Q: This site on a bacterial hydrolase is mostly helical, with arginines and glutamates set among small nonpolar patches. How does an antibody Fv suit both charges at once?

The target sequence is MLIDAQRSSLLIIDVQQGLAPVMSDPRRVYRGCTLLLRAAARLGLPVVITEQYPKGLGHTVGELMEHAPQDAVMEKLHFSCAADPAILARLRETEREQVVIAGIESHVCVLQSALGLLESGFRPVVVADACASRDPANFQAAMSRLADNGVEIVTVEMVIFEWLHVAGTPEFKELSALIK

The starting heavy and light chains are VH: EVQLQQSGPELVQPGASVKISCKTSGYTFTDYFMHWVKQSHGKSLEWIGGIKPESGSASYKQSFKDKATLTVDKSSSTAYMELNSLTSEDSAVYYCATEGFAYWGQGTLVTVSA VL: DILLTQSPAILSVSPGERVSFSCRASQSIVGLVHWFQQRINGSPRLLIEYDDELASGIPSRFSGSGSGTDFTLTINSVESEDIADYYCQQSFFTPRTFGSGTKLEIK

Computed backbone of the complex, before any changes:
Amino acid sequence: MLIDAQRSSLLIIDVQQGLAPVMSDPRRVYRGCTLLLRAAARLGLPVVITEQYPKGLGHTVGELMEHAPQDAVMEKLHFSCAADPAILARLRETEREQVVIAGIESHVCVLQSALGLLESGFRPVVVADACASRDPANFQAAMSRLADNGVEIVTVEMVIFEWLHVAGTPEFKELSALIK
Amino acid sequence: EVQLQQSGPELVQPGASVKISCKTSGYTFTDYFMHWVKQSHGKSLEWIGGIKPESGSASYKQSFKDKATLTVDKSSSTAYMELNSLTSEDSAVYYCATEGFAYWGQGTLVTVSA
Amino acid sequence: DILLTQSPAILSVSPGERVSFSCRASQSIVGLVHWFQQRINGSPRLLIEYDDELASGIPSRFSGSGSGTDFTLTINSVESEDIADYYCQQSFFTPRTFGSGTKLEIK
């Protein structure tokens, strides 16, 4: 029901140099993804970062890579992460059924990955304020469709507070300061 | 609260090495990336590289790959930068900074004399 | 590496004036420009993240804006404590790079 840090992995989809700047709100994606990556690192959560055809779209923006674990990046040609056997295997190796999802584009790779992971027995959770599309109408349609199909739609703040679950800890002090 | 205390100034001869320390307190050292930055006299700032303390994994700007070595000692919450084969071009103030550049050390002056 | 060009090199203004600092990137880096202040004999201090987000503890007289290749730091009413050098930085491409700096002087 709630997002649980011991049951979660983080999946950041295609926040790449050749794609991210043309989103309707690239700053939101960068802030949201950076906050999620910093929280996952602080709490020791598994992280997977995907890149769609990096020869053509470039690599993940430098801001995010500072917060990524070594070897977190996986390349793909499928729009759905669940359709790529290596990525799906990596996600299964985490033994974490809750997959917290952020990135771009909301109506293509994010949408298809979330629905594909749901079909594969995961519990995908899409972080709306860390996702974007070039056209806001596509973003809105994607969020509505995901919700209608049993994918949880949340915000960065919801994820971080649910992962923390209790105030007064060192990690609470550190991570809650980032949200302000 | 959060503090980054760097080692004191160094006066060294060309060809020598120097190791700068950055002792941290007030946060969980192992969970956050540590940056290193060079500032030559009267010039702008230059990113050298950074290190993830938990893994010891370091990344470097290409021009510093053969010049700088970044390490950590988790037990003392201290990051280190070693500069080798020093020349006058390495004379600068060197800073450590936390993830996001929210907190900076006071700087360490390295002077390479002929 | 991405070149950040700051202009002018020196700004000289009176207390209470509005001042703007220009940073121009060699490529589009929208969303990932950060701003720093460095007082004489001091360490750099983070002012603005992600083009326009005010860092913790920074007075509201500071603001940031920009798009594409052109980015601006603004102080809406300069105070004597604002005498410093100001640097922009980008994190869109690795390695991070800083601008050449603009010195603020108070008349």

A: That depends on where each side chain sits. The structures and outcomes here are computed predictions, with no measured affinities behind them. Numbering is sequential along each chain, and each trial is compared with the parent sequence, the best design so far.

Q: How would you characterise the impact of heavy-chain Tyr32Lys on the bound state?

A: It is predicted to be stabilised, and this becomes the parent sequence. In CDR-H1, tyrosine lies against target Arg42 and hydrogen-bonds to target Glu174. Lysine forms a salt bridge with Glu174, which plausibly outweighs its closeness to the positive Arg42 and the loss of heavy-chain Asp31's bridge to that arginine.

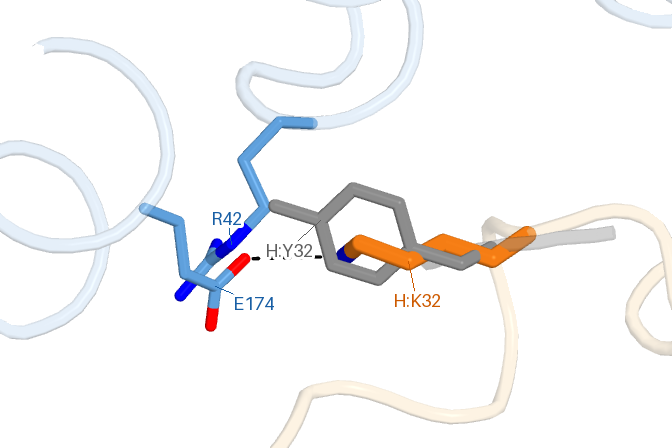
Heavy-chain Tyr32Lys beside target Arg42 and Glu174, with the old side chain gray, the new one orange and target residues blue. The close-ups each come from a single predicted structure, whose polar contacts are dashed; some don't hold up in repeat predictions, and the text doesn't count them.

Q: Give a verdict on heavy-chain Phe33Ala and Lys52Arg with light-chain Asp52Glu: tighter, looser, or the same?

A: Looser, by prediction. Alanine gives up the ring's contact with target Glu66, and arginine in CDR-H2 shifts a backbone hydrogen bond from target Met65 to Glu66. The light-chain glutamate gains a salt bridge to target Arg27, apparently too little to compensate.

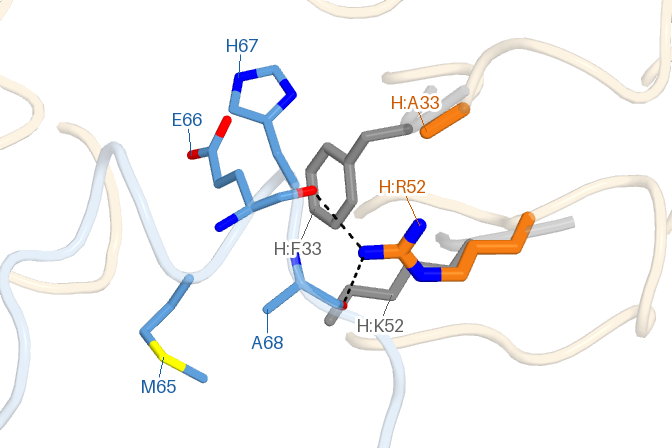
Heavy-chain Lys52Arg and Phe33Ala with target Met65, Glu66, His67 and Ala68.

Q: Does heavy-chain Ser57Leu bring stronger binding?

A: No, predicted binding about matches the parent sequence. This CDR-H2 position trades a hydrogen bond to target Gln70 for nonpolar contact with it, seemingly an even exchange.

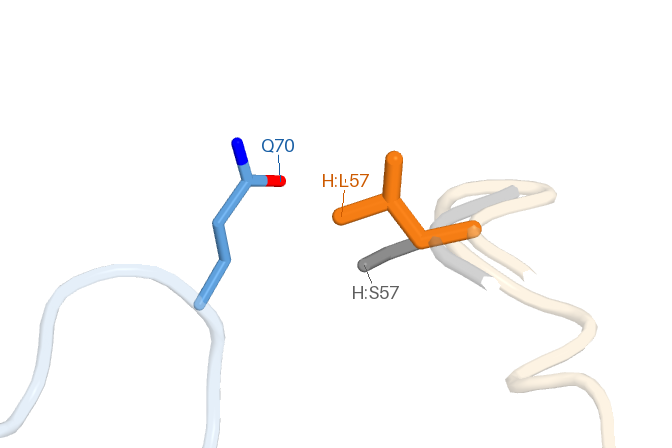
Heavy-chain Ser57Leu beside target Gln70.

Q: Is binding preserved with heavy-chain Thr28Asn and Glu99Thr plus light-chain His34Arg?

A: No, it is predicted to fall sharply. Asparagine loses threonine's hydrogen bonds to target Arg42 and Glu174, and CDR-H3 loses its salt bridge to target Arg38. The new arginine pairs with target Glu63, but light-chain Tyr50 and Ser91 each lose a hydrogen bond there, so it may disrupt an existing network.

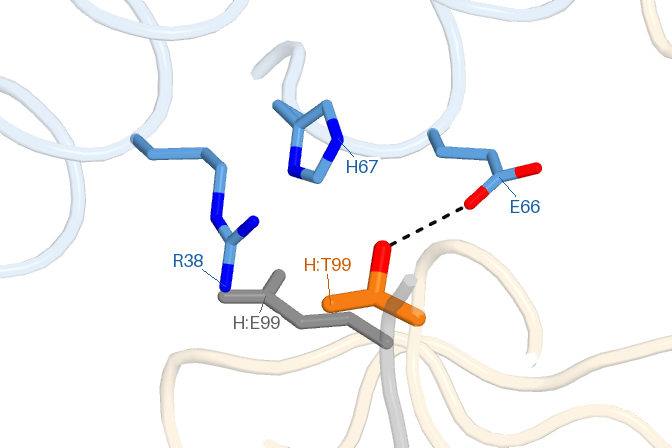
Heavy-chain Glu99Thr with target Arg38, Glu66 and His67.

Q: How do heavy-chain Lys32Tyr, Lys52Arg and Glu54Asp affect the bound state?

A: It is strongly destabilised in the prediction. Restoring tyrosine removes the salt bridge to target Glu174. Arginine bonds to the backbone of target Glu66 in place of Met65 and Ala68, while position 54 makes no lasting contact either way. The first two edits are the likelier causes.

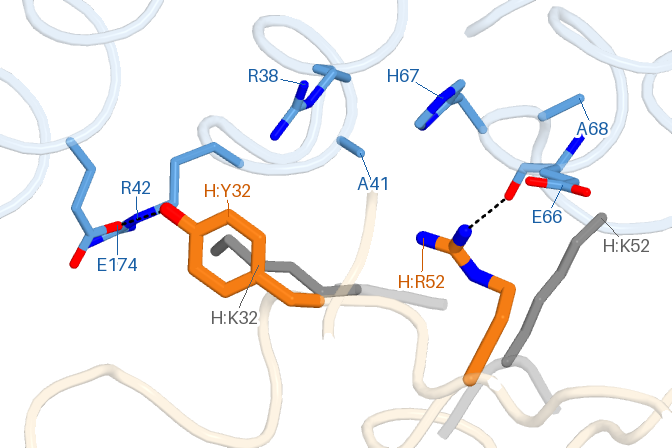
Heavy-chain Lys52Arg and Lys32Tyr with target Arg38, Ala41, Arg42, Glu66, His67, Ala68 and Glu174.

Q: Is heavy-chain Thr28Ala tighter, looser, or the same?

A: About the same, as modelled. Alanine in CDR-H1 still touches target Arg42 and bonds to target Glu174 through its backbone, so threonine's hydroxyl seems dispensable.

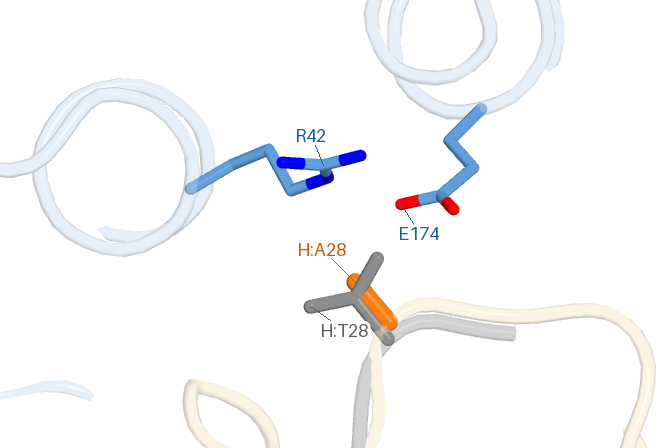
Heavy-chain Thr28Ala beside target Arg42 and Glu174.

Q: Do heavy-chain Phe33His, Ser57Leu and Glu99Pro strengthen binding?

A: No, computed binding stays roughly level. Histidine replaces ring packing with a hydrogen bond to the backbone of target Glu66, and leucine again rests against target Gln70. Proline loses the salt bridge to target Arg38 and the hydrogen bond to target His67, so these are either dispensable or compensated here.

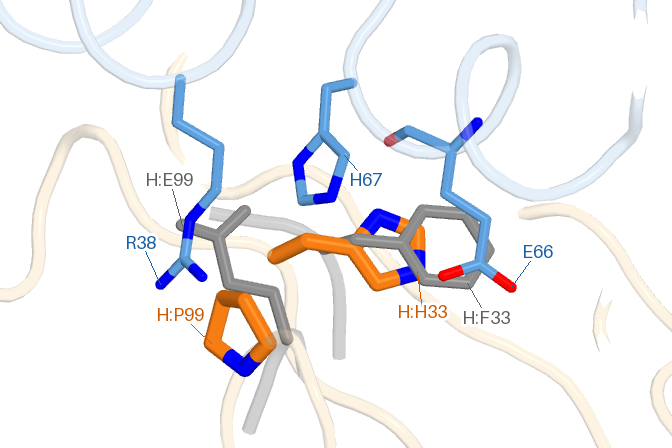
Heavy-chain Glu99Pro and Phe33His with target Arg38, Glu66 and His67.

Q: Is binding preserved with heavy-chain Ser55Gly plus light-chain Val30Thr and Phe93Thr?

A: Preserved and improved, by prediction, and all three edits join the parent sequence. Glycine drops a faint contact with target Gln70. Thr30 in CDR-L1, like valine, only grazes target Pro26, Arg27 and Tyr30, while Thr93 in CDR-L3 keeps the contact with target Gln17. Heavy-chain Glu99 even loses its hold on target His67. The contacts do not explain the gain, and no single edit can take the credit.

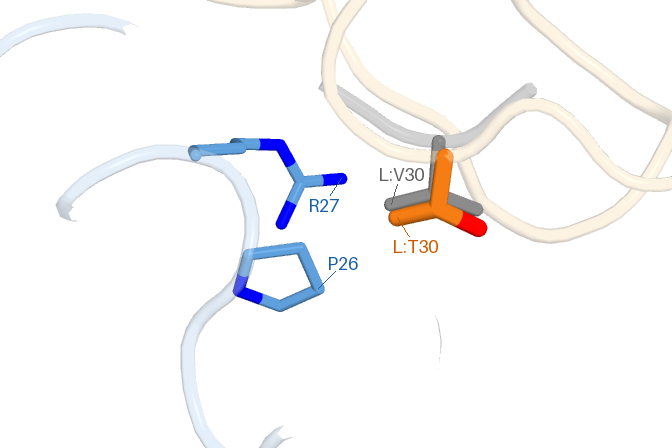
Light-chain Val30Thr beside target Pro26 and Arg27.

Q: What do heavy-chain Asp31Pro and Phe33Leu with light-chain Leu32Ile do to the bound state?

A: It is predicted to be destabilised. Proline loses aspartate's contacts with target Ala41 and Arg42, though leucine still meets target Glu66. Isoleucine in CDR-L1 keeps target Tyr30 and Glu63 but loses Val61, perhaps because it branches closer to the backbone. Either loss could matter.

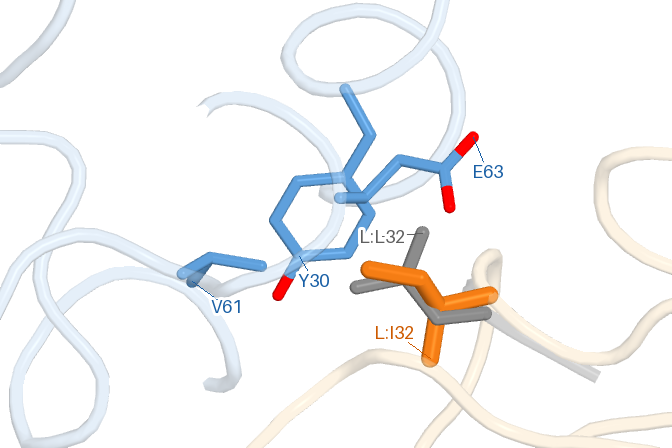
Light-chain Leu32Ile with target Tyr30, Val61 and Glu63.

Q: What is the verdict on heavy-chain Thr28Trp?

A: Much the same predicted binding. Tryptophan lies against target Arg42 but loses the hydrogen bonds to it and to Glu174. The position appears to accept both small and large side chains.

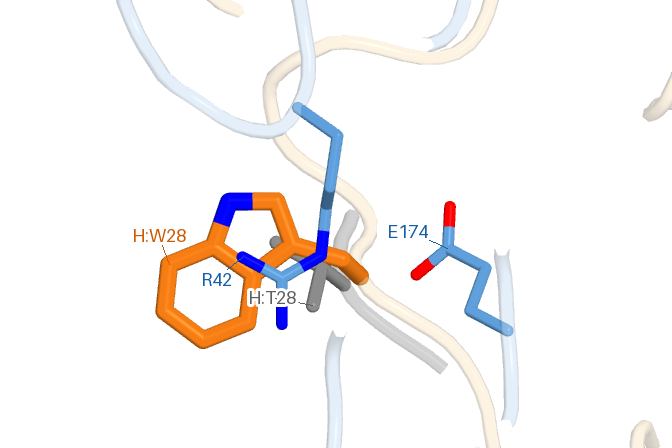
Heavy-chain Thr28Trp beside target Arg42 and Glu174.

Q: Does light-chain Asp52Glu alone bring stronger binding?

A: No, it is expected to match the parent sequence. The longer CDR-L2 side chain reaches target Arg27, which aspartate only brushes, but forms no salt bridge this time. Light-chain Asp51 already pairs with that arginine, which may leave little to gain.

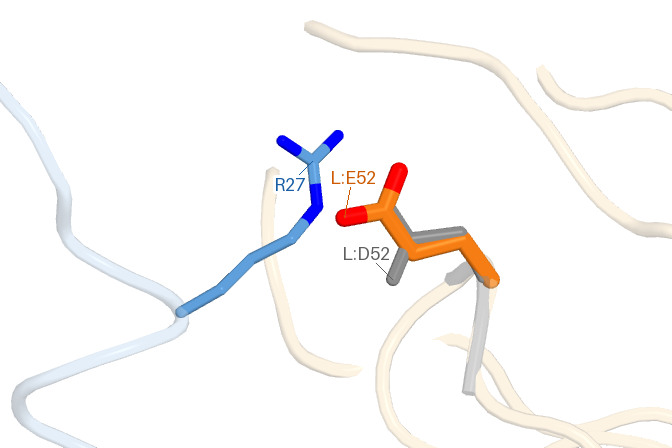
Light-chain Asp52Glu beside target Arg27.

Q: Is binding preserved with heavy-chain Asp31Ile and Glu99Lys plus light-chain Ser91Asn?

A: No, the predicted loss is large. Lysine puts a positive charge beside target Arg38, probably repelling it. Isoleucine loses contact with target Ala41 and the hydrogen bond to Arg42's backbone. Asparagine in CDR-L3 keeps hydrogen bonds to target Glu63 and adds one to Glu66, though its own effect cannot be separated.

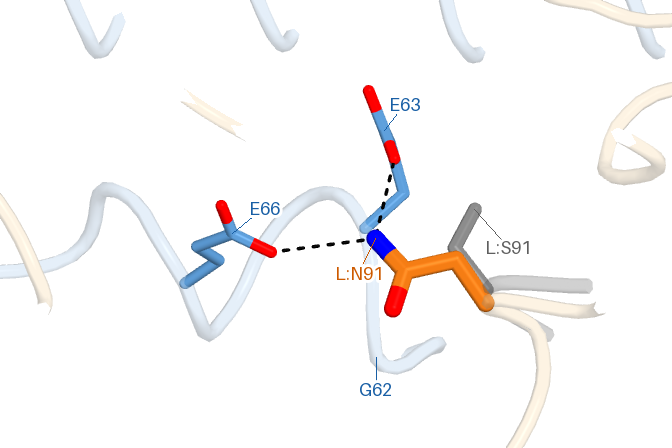
Light-chain Ser91Asn with target Gly62, Glu63 and Glu66.

Q: How does the bound state respond to heavy-chain Phe33Ile and Lys52Asn with light-chain Phe92Leu?

A: It is destabilised, as computed. Isoleucine still meets target Glu66, but asparagine seems too short for lysine's bonds to the backbone of target Met65 and Ala68. Leucine in CDR-L3 retains target Pro21 and Val61 while losing Gln17. Heavy-chain Thr28 also loses contacts, so the cause may be shared.

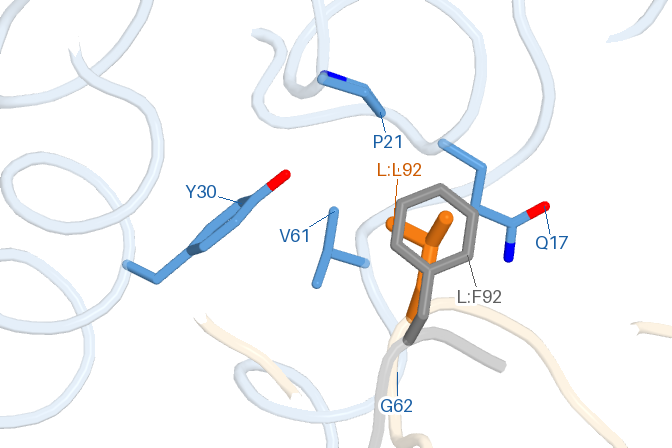
Light-chain Phe92Leu with target Gln17, Pro21, Tyr30, Val61 and Gly62.

Q: Is light-chain Tyr50Phe tighter, looser, or the same?

A: About the same, by prediction. The CDR-L2 ring loses its hydrogen bond to target Glu63, but stays against that residue and Arg31 and adds target Tyr30 and Thr34. Light-chain His34 now bonds to Glu63, possibly replacing the hydroxyl.

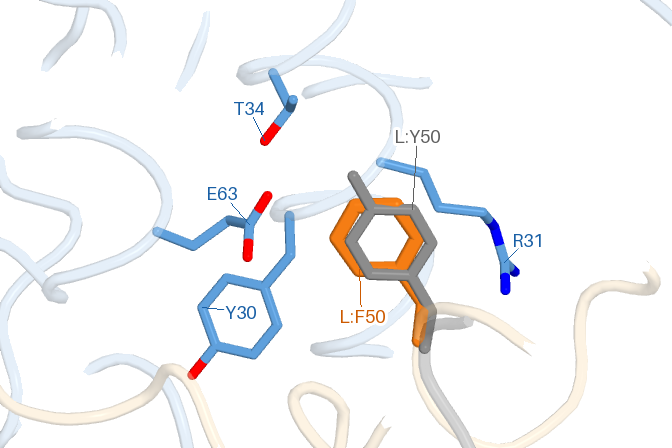
Light-chain Tyr50Phe with target Tyr30, Arg31, Thr34 and Glu63.

Q: Which design comes out best overall?

A: The one carrying heavy-chain Tyr32Lys and Ser55Gly with light-chain Val30Thr and Phe93Thr. It is predicted to bind far better than the start, with a confidently modelled interface.

Its sequence is VH: EVQLQQSGPELVQPGASVKISCKTSGYTFTDKFMHWVKQSHGKSLEWIGGIKPEGGSASYKQSFKDKATLTVDKSSSTAYMELNSLTSEDSAVYYCATEGFAYWGQGTLVTVSA VL: DILLTQSPAILSVSPGERVSFSCRASQSITGLVHWFQQRINGSPRLLIEYDDELASGIPSRFSGSGSGTDFTLTINSVESEDIADYYCQQSFTTPRTFGSGTKLEIK

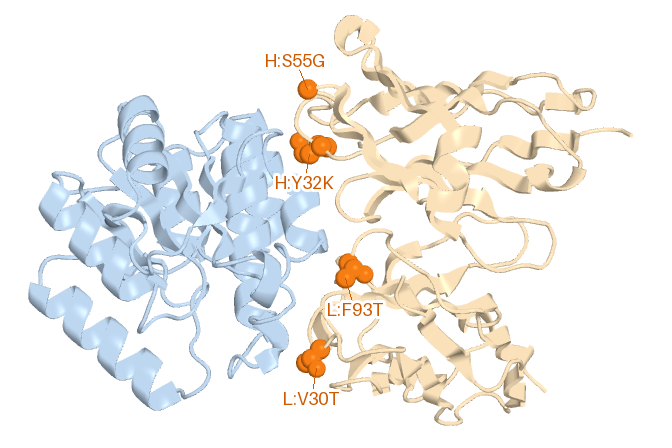
The final complex, with the target pale blue, the antibody pale orange and side chains that differ from the start as orange spheres.

Q: What does this target want from a binder?

A: The predictions favor matched charges. The clearest case is lysine at heavy-chain 32, facing target Glu174. The best design also sets heavy-chain Glu99 against target Arg38, light-chain Asp51 and Glu53 against target Arg27 and Arg31, and light-chain Arg96 against target Glu63 and Glu66, with light-chain Ser91 hydrogen-bonding to Glu63.

Light-chain Leu32 and Phe92 supply nonpolar cover around target Val61, and either tyrosine or phenylalanine suits light-chain 50. Heavy-chain Asp31 and Lys52 bond to the target's backbone and look worth keeping, whereas heavy-chain 28 and 57 tolerate some variety.

On the evidence of combined edits only, the predictions argue against a positive charge at heavy-chain 99, arginine at light-chain 34, alanine at heavy-chain 33, and replacing heavy-chain Asp31 or Lys52.